# Tuning an antibody Fv against a ComEA family DNA-binding protein

The binder covers a patch of helices and neighbouring loops on a ComEA family DNA-binding protein from Evtepia gabavorous. Its heavy chain (HC) lies mostly over the loops and its light chain (LC) over the helices. However believable they look, all structures and binding effects here are computed, not measured.

Target sequence: MTKNPTAQTSQPVEEPEAPGMLEGEVLDLNTATLSDLMRLPGIGEKKGSAILAWRQEKGGFSAVEELLEVKGIGEATLERLRPYVTVGVPAVEKGGDHGTDSGG

Starting Fv: VH: EVQLEESGPELVKPGASVKISCKASGYTFTQHAINWLRQKPGQGLEWIGWVRTRNTRYNEKFKDKATLTADTSSSIVYMHLSSLTSDDNAVYFCTRYNGRGQFDYWGEGTLLTVSS VL: DILMTQTPLSLPVSLGDQASISCRSSQSLQLSTGINLLEWYLQKPGQSPTLLIYKASDLESGVPDRFSGSGSGTDFTLKISRVEAEDLGVYYCFQHLYNPPTFGAGTKLEVK

Co-folded model of the target and the binder:
């Protein structure tokens, strides 16, 4: 199913920065499946499940920093993940659409 | 109120292409991915893919058939379907993901008929 | 792809009857946390689908409590305690734990 089926068996044993991610790929935390999340560095089935469970309980992520509330994700892990994850642009009363594009 | 307005029915010849649209209103367009689903006559639902701004995800089954784009300035999502055959006869729905990955708002569906 | 097998495909009932619809997935939909990512949608005649149940057993807001969902892992059931006319249509189970997200083939609930 994943875009990795044929490619994953050829990847080296070393831990590349993001071995399952395409170049330039950014995952939306609110649309990602478990398979998507497990392609993130340091995220296996347990942490991926925890992300999805948190998402179900809270109704979605409003900021990538909310990953710190997920069991097993600390600041070091969050900093590894930042280049590869996004949430949508939050709803704003006014200036929140400041021209920043957080992962669209 | 959140609304998804799909373009109207399409009647096309085999081998042609078609571009179906879904205009979103009532929410911040860039916050939610828009999904496309296919429902062939008398059959169930199949997920085609989603688009949010420049990000897309496709069901591998459809990646050579469908291309999804979004125009953020107009809040319209487009699905381009190529090399049409009668196998593409279906109603195509756009629907919005919420923060849990659920489909919370739906278009009315666009009927595509491929006929010679 | 995750295969979602619904039974029966057609379920004729009299109004007021109990209805029971089964969904079986080819892989477990249970997260390591215990949550089952299985949803039920209803498509009424001539309409777009709407969400009824998520997390296998949680009712979406506004869904009557005559609907219930149960099951875990690979086996899930939707029940309607007393079928009403507005319940008629096609019921789909849906998973979005693995790519691609997939639906069951649907169960048509119709009057005998």

Numbering is sequential along each chain. Each step changes the template, meaning the best design so far.

## HC CDR3 and the target's N30, T31 and Q56

Step 1, HC N98V, makes predicted binding much weaker. The asparagine only grazes target N30, yet with valine no reliable pose emerges. So little contact cannot explain this; perhaps the asparagine helps shape its own loop.

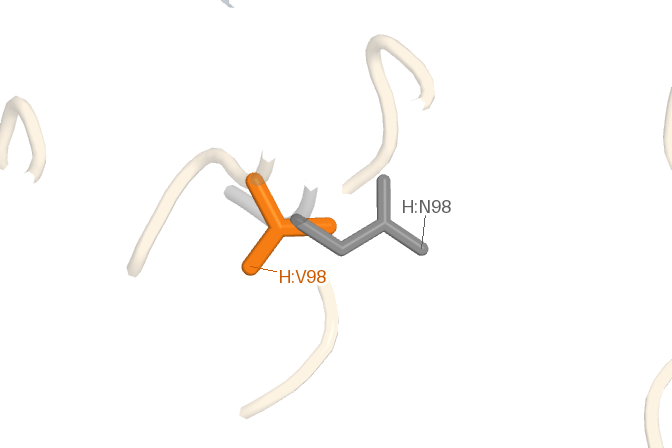
HC N98V, with the old side chain gray and the new orange; target residues would be blue, but none is near enough to draw. These views use one predicted model apiece and draw its polar contacts as dashes; some don't hold up in repeat predictions, and the text doesn't count them.

In step 2, HC R100H lowers predicted affinity sharply. The arginine lies against target Q56 and G59 and hydrogen-bonds with Q56 twice, through its own backbone and to the target's. Histidine yields no dependable pose, possibly because it lacks the reach.

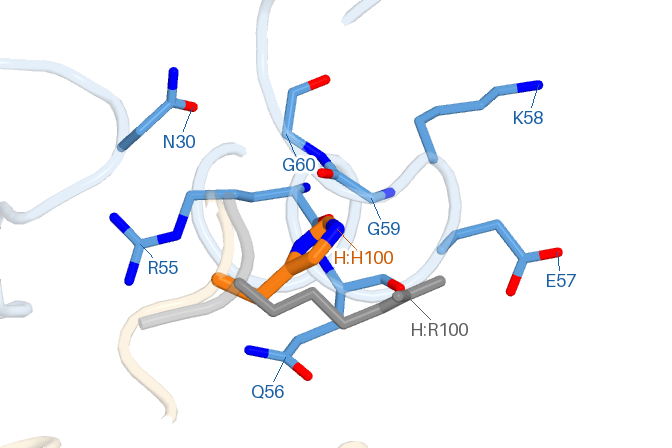
HC R100H laid onto the template's pose, beside target R55, Q56 and G59.

Step 3 tries HC R100Y, and predicted binding is weaker. Tyrosine keeps the packing and its own backbone bond to Q56 and adds contact with target R55, while LC L97 gains a backbone bond to target S35. The bond to Q56's backbone disappears, suggesting that extra packing cannot replace it.

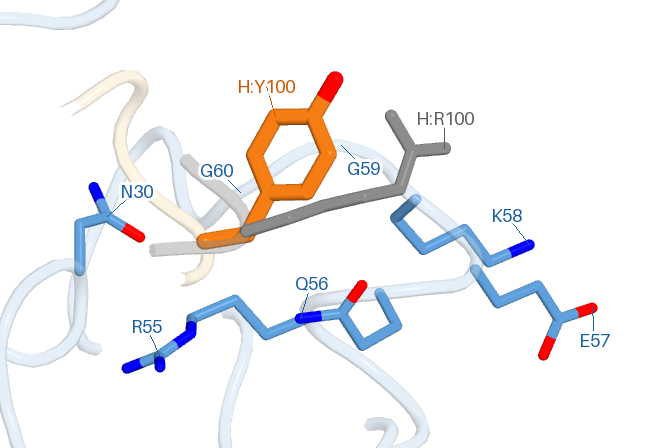
HC R100Y with target R55, Q56 and G59.

With HC Y97M in step 4, predicted affinity is higher. Both side chains rest on target T31, but the backbone of HC G99 now hydrogen-bonds to target R55. Flexible methionine may let the loop settle more closely. This becomes the template.

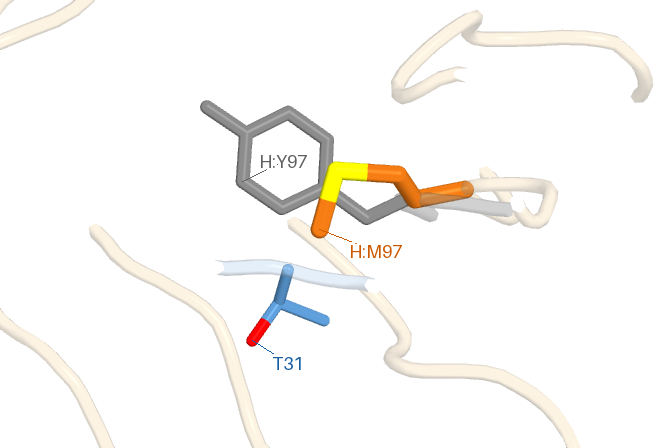
HC Y97M next to target T31.

## HC CDR2 and the LC loops

Step 5, HC R52N, leaves predicted binding far weaker. The arginine forms a salt bridge with target D28, touches G88 and hydrogen-bonds to the backbone of V87. Short, neutral asparagine cannot make that salt bridge, which may be why the pose becomes uncertain.

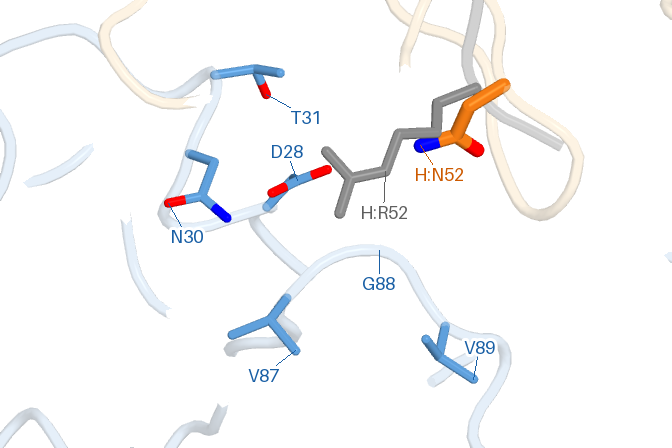
HC R52N laid onto the template's pose, near target D28, V87 and G88.

Predicted affinity falls steeply in step 6, with LC L31T. This CDR1 leucine sits against S49, L52 and A53 on a target helix. Threonine gives no trustworthy pose and is probably too short and polar for this largely nonpolar spot.

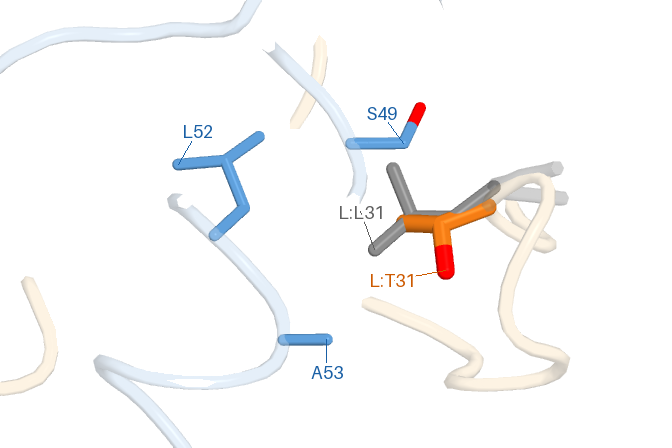
LC L31T facing target S49, L52 and A53.

LC L97I, step 7, gives stronger predicted binding. Like leucine, isoleucine at this CDR3 position packs against target L34 and shares a backbone hydrogen bond with it. The pose shifts, and LC T33 gains contact with target S49, so the benefit may come from how the whole LC sits. The template now carries HC Y97M + LC L97I.

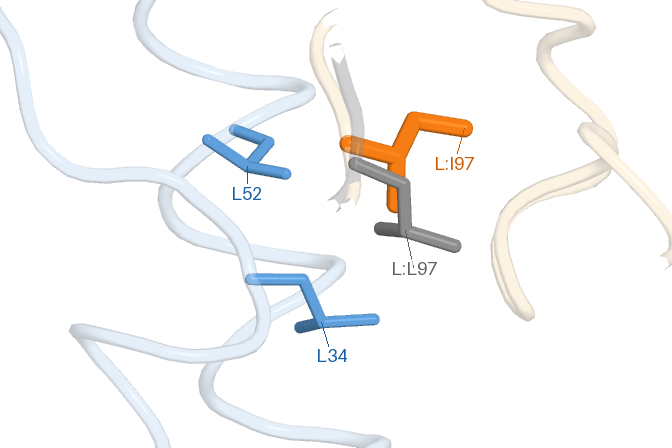
LC L97I with target L34 and L52.

Step 8 is LC L31E, and predicted affinity is far lower. The leucine now contacts target S49 and L52, whereas glutamate produces no credible pose. Burying a charge there is likely costly, and together with threonine this points to a need for a hydrophobic side chain.

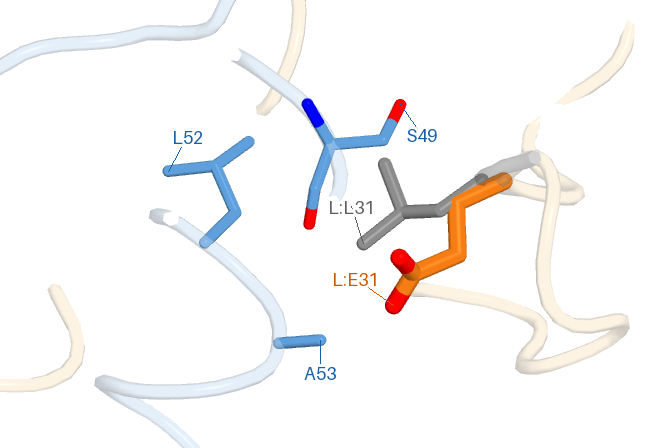
LC L31E laid onto the template's pose, by target S49, L52 and A53.

## The HC beside the target's loops

In step 9, HC G99R weakens predicted binding. Arginine reaches target N30, but the glycine's backbone bond to R55 is gone and the pose moves. LC K55 trades contact with target Q56 for a salt bridge to E57, and LC N99 gains packing and a backbone bond with target S35. These gains apparently fail to offset the disruption.

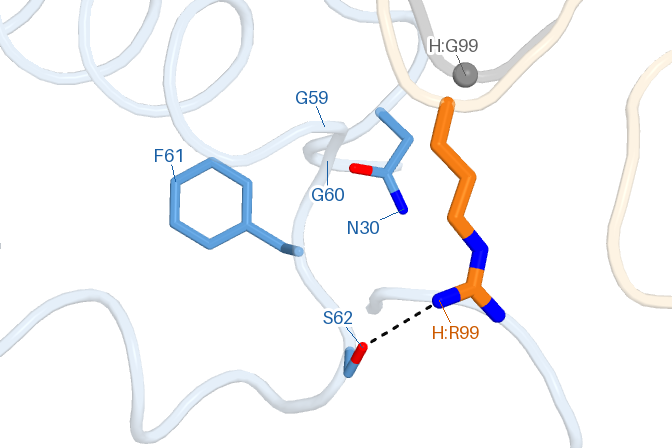
HC G99R among target N30, G59, G60 and F61.

Predicted affinity is lower with HC N98H, step 10. Histidine touches target G59 where asparagine brushed N30, and the binder repositions. HC Q102 gains a hydrogen bond to target Q56, and LC H96 engages target T31 and T33. However, HC G99 loses its bond to R55 and HC R100 its bond to Q56's backbone, again suggesting that residue 98 organizes this loop.

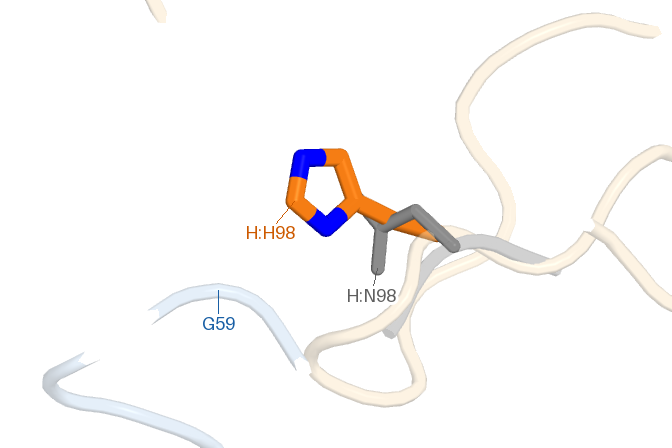
HC N98H beside target G59.

Step 11, HC R52K, strengthens predicted binding. Lysine keeps the packing and salt bridge with target D28 while giving up arginine's contacts with V87 and G88. Set against asparagine, this implies that a long, positive side chain is what matters, though the contacts do not explain lysine's advantage. The change joins the template.

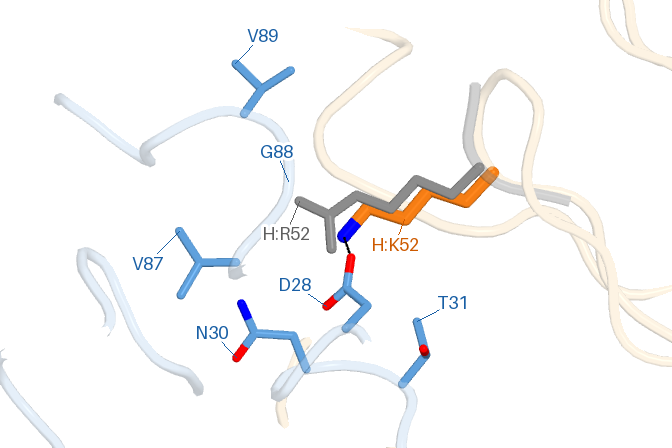
HC R52K with target D28, V87 and G88.

For HC G99D in step 12, predicted binding is much weaker. Aspartate touches target N30 but, like arginine, loses the bond to R55. In the shifted pose, LC L31 regains target A53, while LC S32 loses a hydrogen bond to target S49 and LC T33 stops touching it. A charged side chain here seems to unsettle both chains.

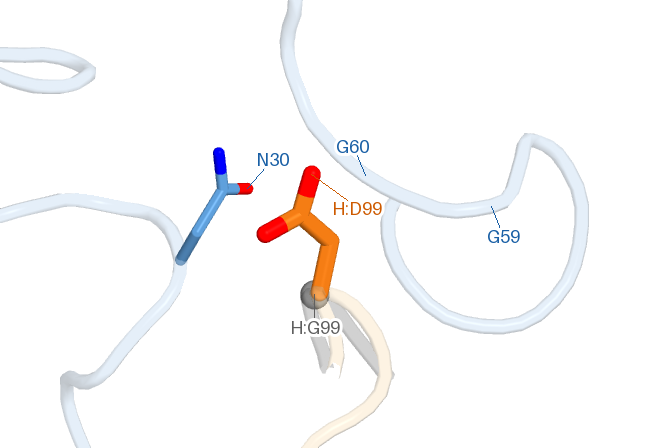
HC G99D near target N30, G59 and G60, with the old binder laid onto the new pose.

## The LC on the helices, and HC CDR3

Step 13, LC Y98W, leaves predicted affinity about the same. Either ring packs on target L34. LC I97 and LC N99 add backbone bonds to target S35, without evident benefit.

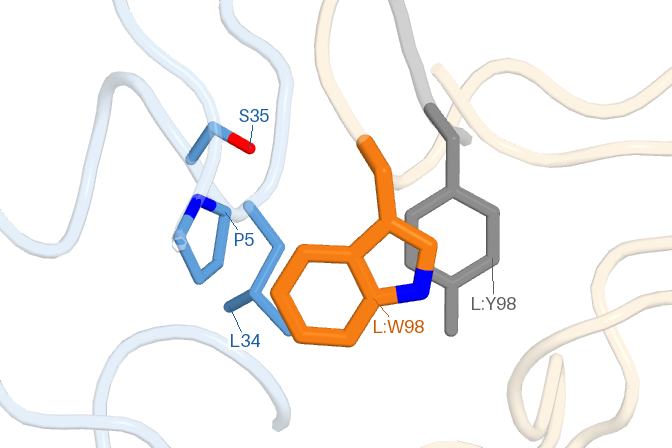
LC Y98W with target L34 and S35.

Predicted binding is essentially unchanged by LC S32T in step 14. As the pose adjusts, threonine keeps the contact with target K46 and the backbone bond to S49, drops serine's side-chain bond, and adds packing on E45 and S49. The gain and loss may cancel.

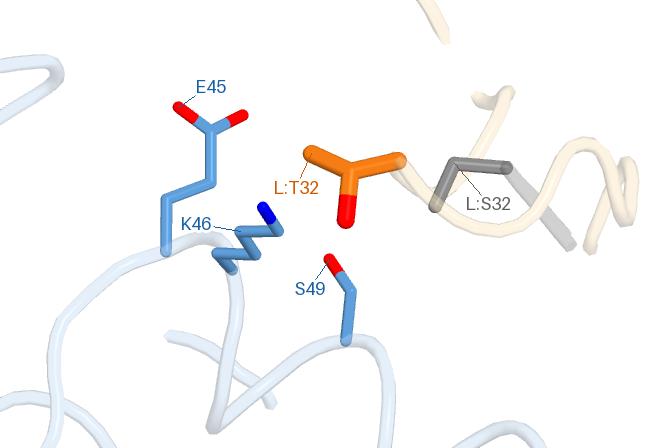
LC S32T against target E45, K46 and S49.

Step 15, LC L37G, lowers predicted affinity. Leucine rests on target Q56, while glycine makes no lasting contact. LC N99 again picks up target S35, which apparently cannot make up for the missing side chain.

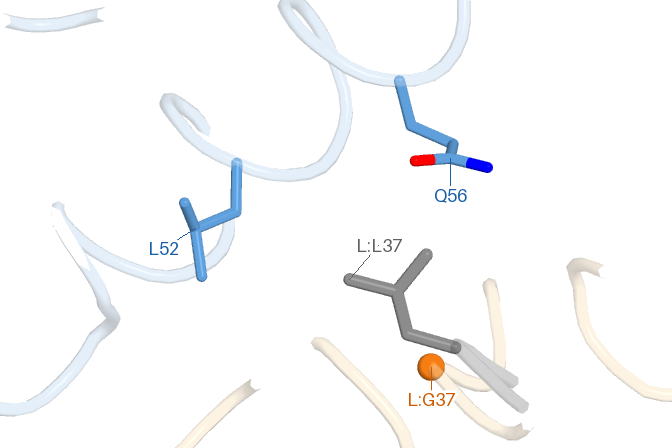
LC L37G near target L52 and Q56.

With HC G99S in step 16, predicted binding holds about level. Serine touches target N30, as arginine and aspartate do, but preserves the backbone bond to R55. That bond therefore looks more important than the N30 contact.

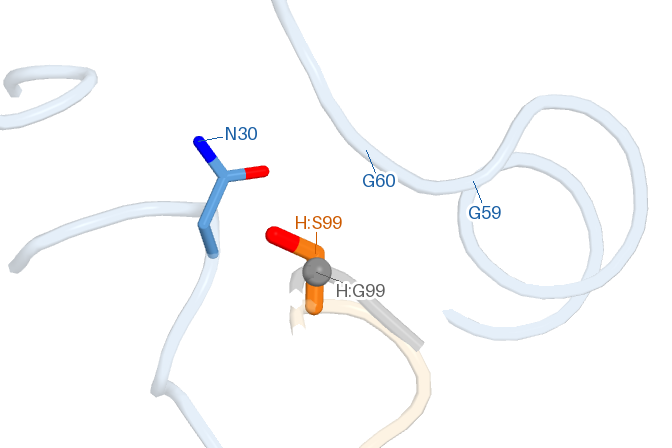
HC G99S beside target N30, G59 and G60.

## The whole interface

The best design is HC Y97M + LC L97I + HC R52K. Its predicted binding is far stronger than the starting Fv's, and its interface is modelled with confidence.

Final Fv: VH: EVQLEESGPELVKPGASVKISCKASGYTFTQHAINWLRQKPGQGLEWIGWVKTRNTRYNEKFKDKATLTADTSSSIVYMHLSSLTSDDNAVYFCTRMNGRGQFDYWGEGTLLTVSS VL: DILMTQTPLSLPVSLGDQASISCRSSQSLQLSTGINLLEWYLQKPGQSPTLLIYKASDLESGVPDRFSGSGSGTDFTLKISRVEAEDLGVYYCFQHIYNPPTFGAGTKLEVK

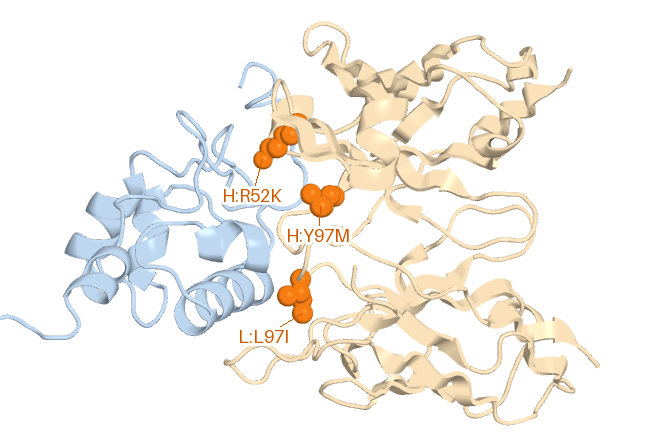
The final complex, with the target pale blue, the binder pale orange and the changed side chains as orange spheres.

Along the target's loops, the predictions favor a positive charge at HC 52 facing D28, preferably lysine, and methionine over tyrosine at HC 97 against T31. Around target R55 and Q56, they favor keeping HC N98, a small neutral residue at HC 99, and HC R100 with its hydrogen bonds.

On the helices they favor hydrophobic side chains: LC L31 against target S49 and L52, LC L37 against Q56, and LC I97 against L34. LC 98 accepts tyrosine or tryptophan, and LC 32 serine or threonine.

They disfavor charge at HC 99, polar replacements at LC 31, and stripping the side chain from LC 37. New contacts, such as those to target S35, are no sign of higher predicted affinity on their own, especially when the hydrogen bonds to R55 or Q56 are lost.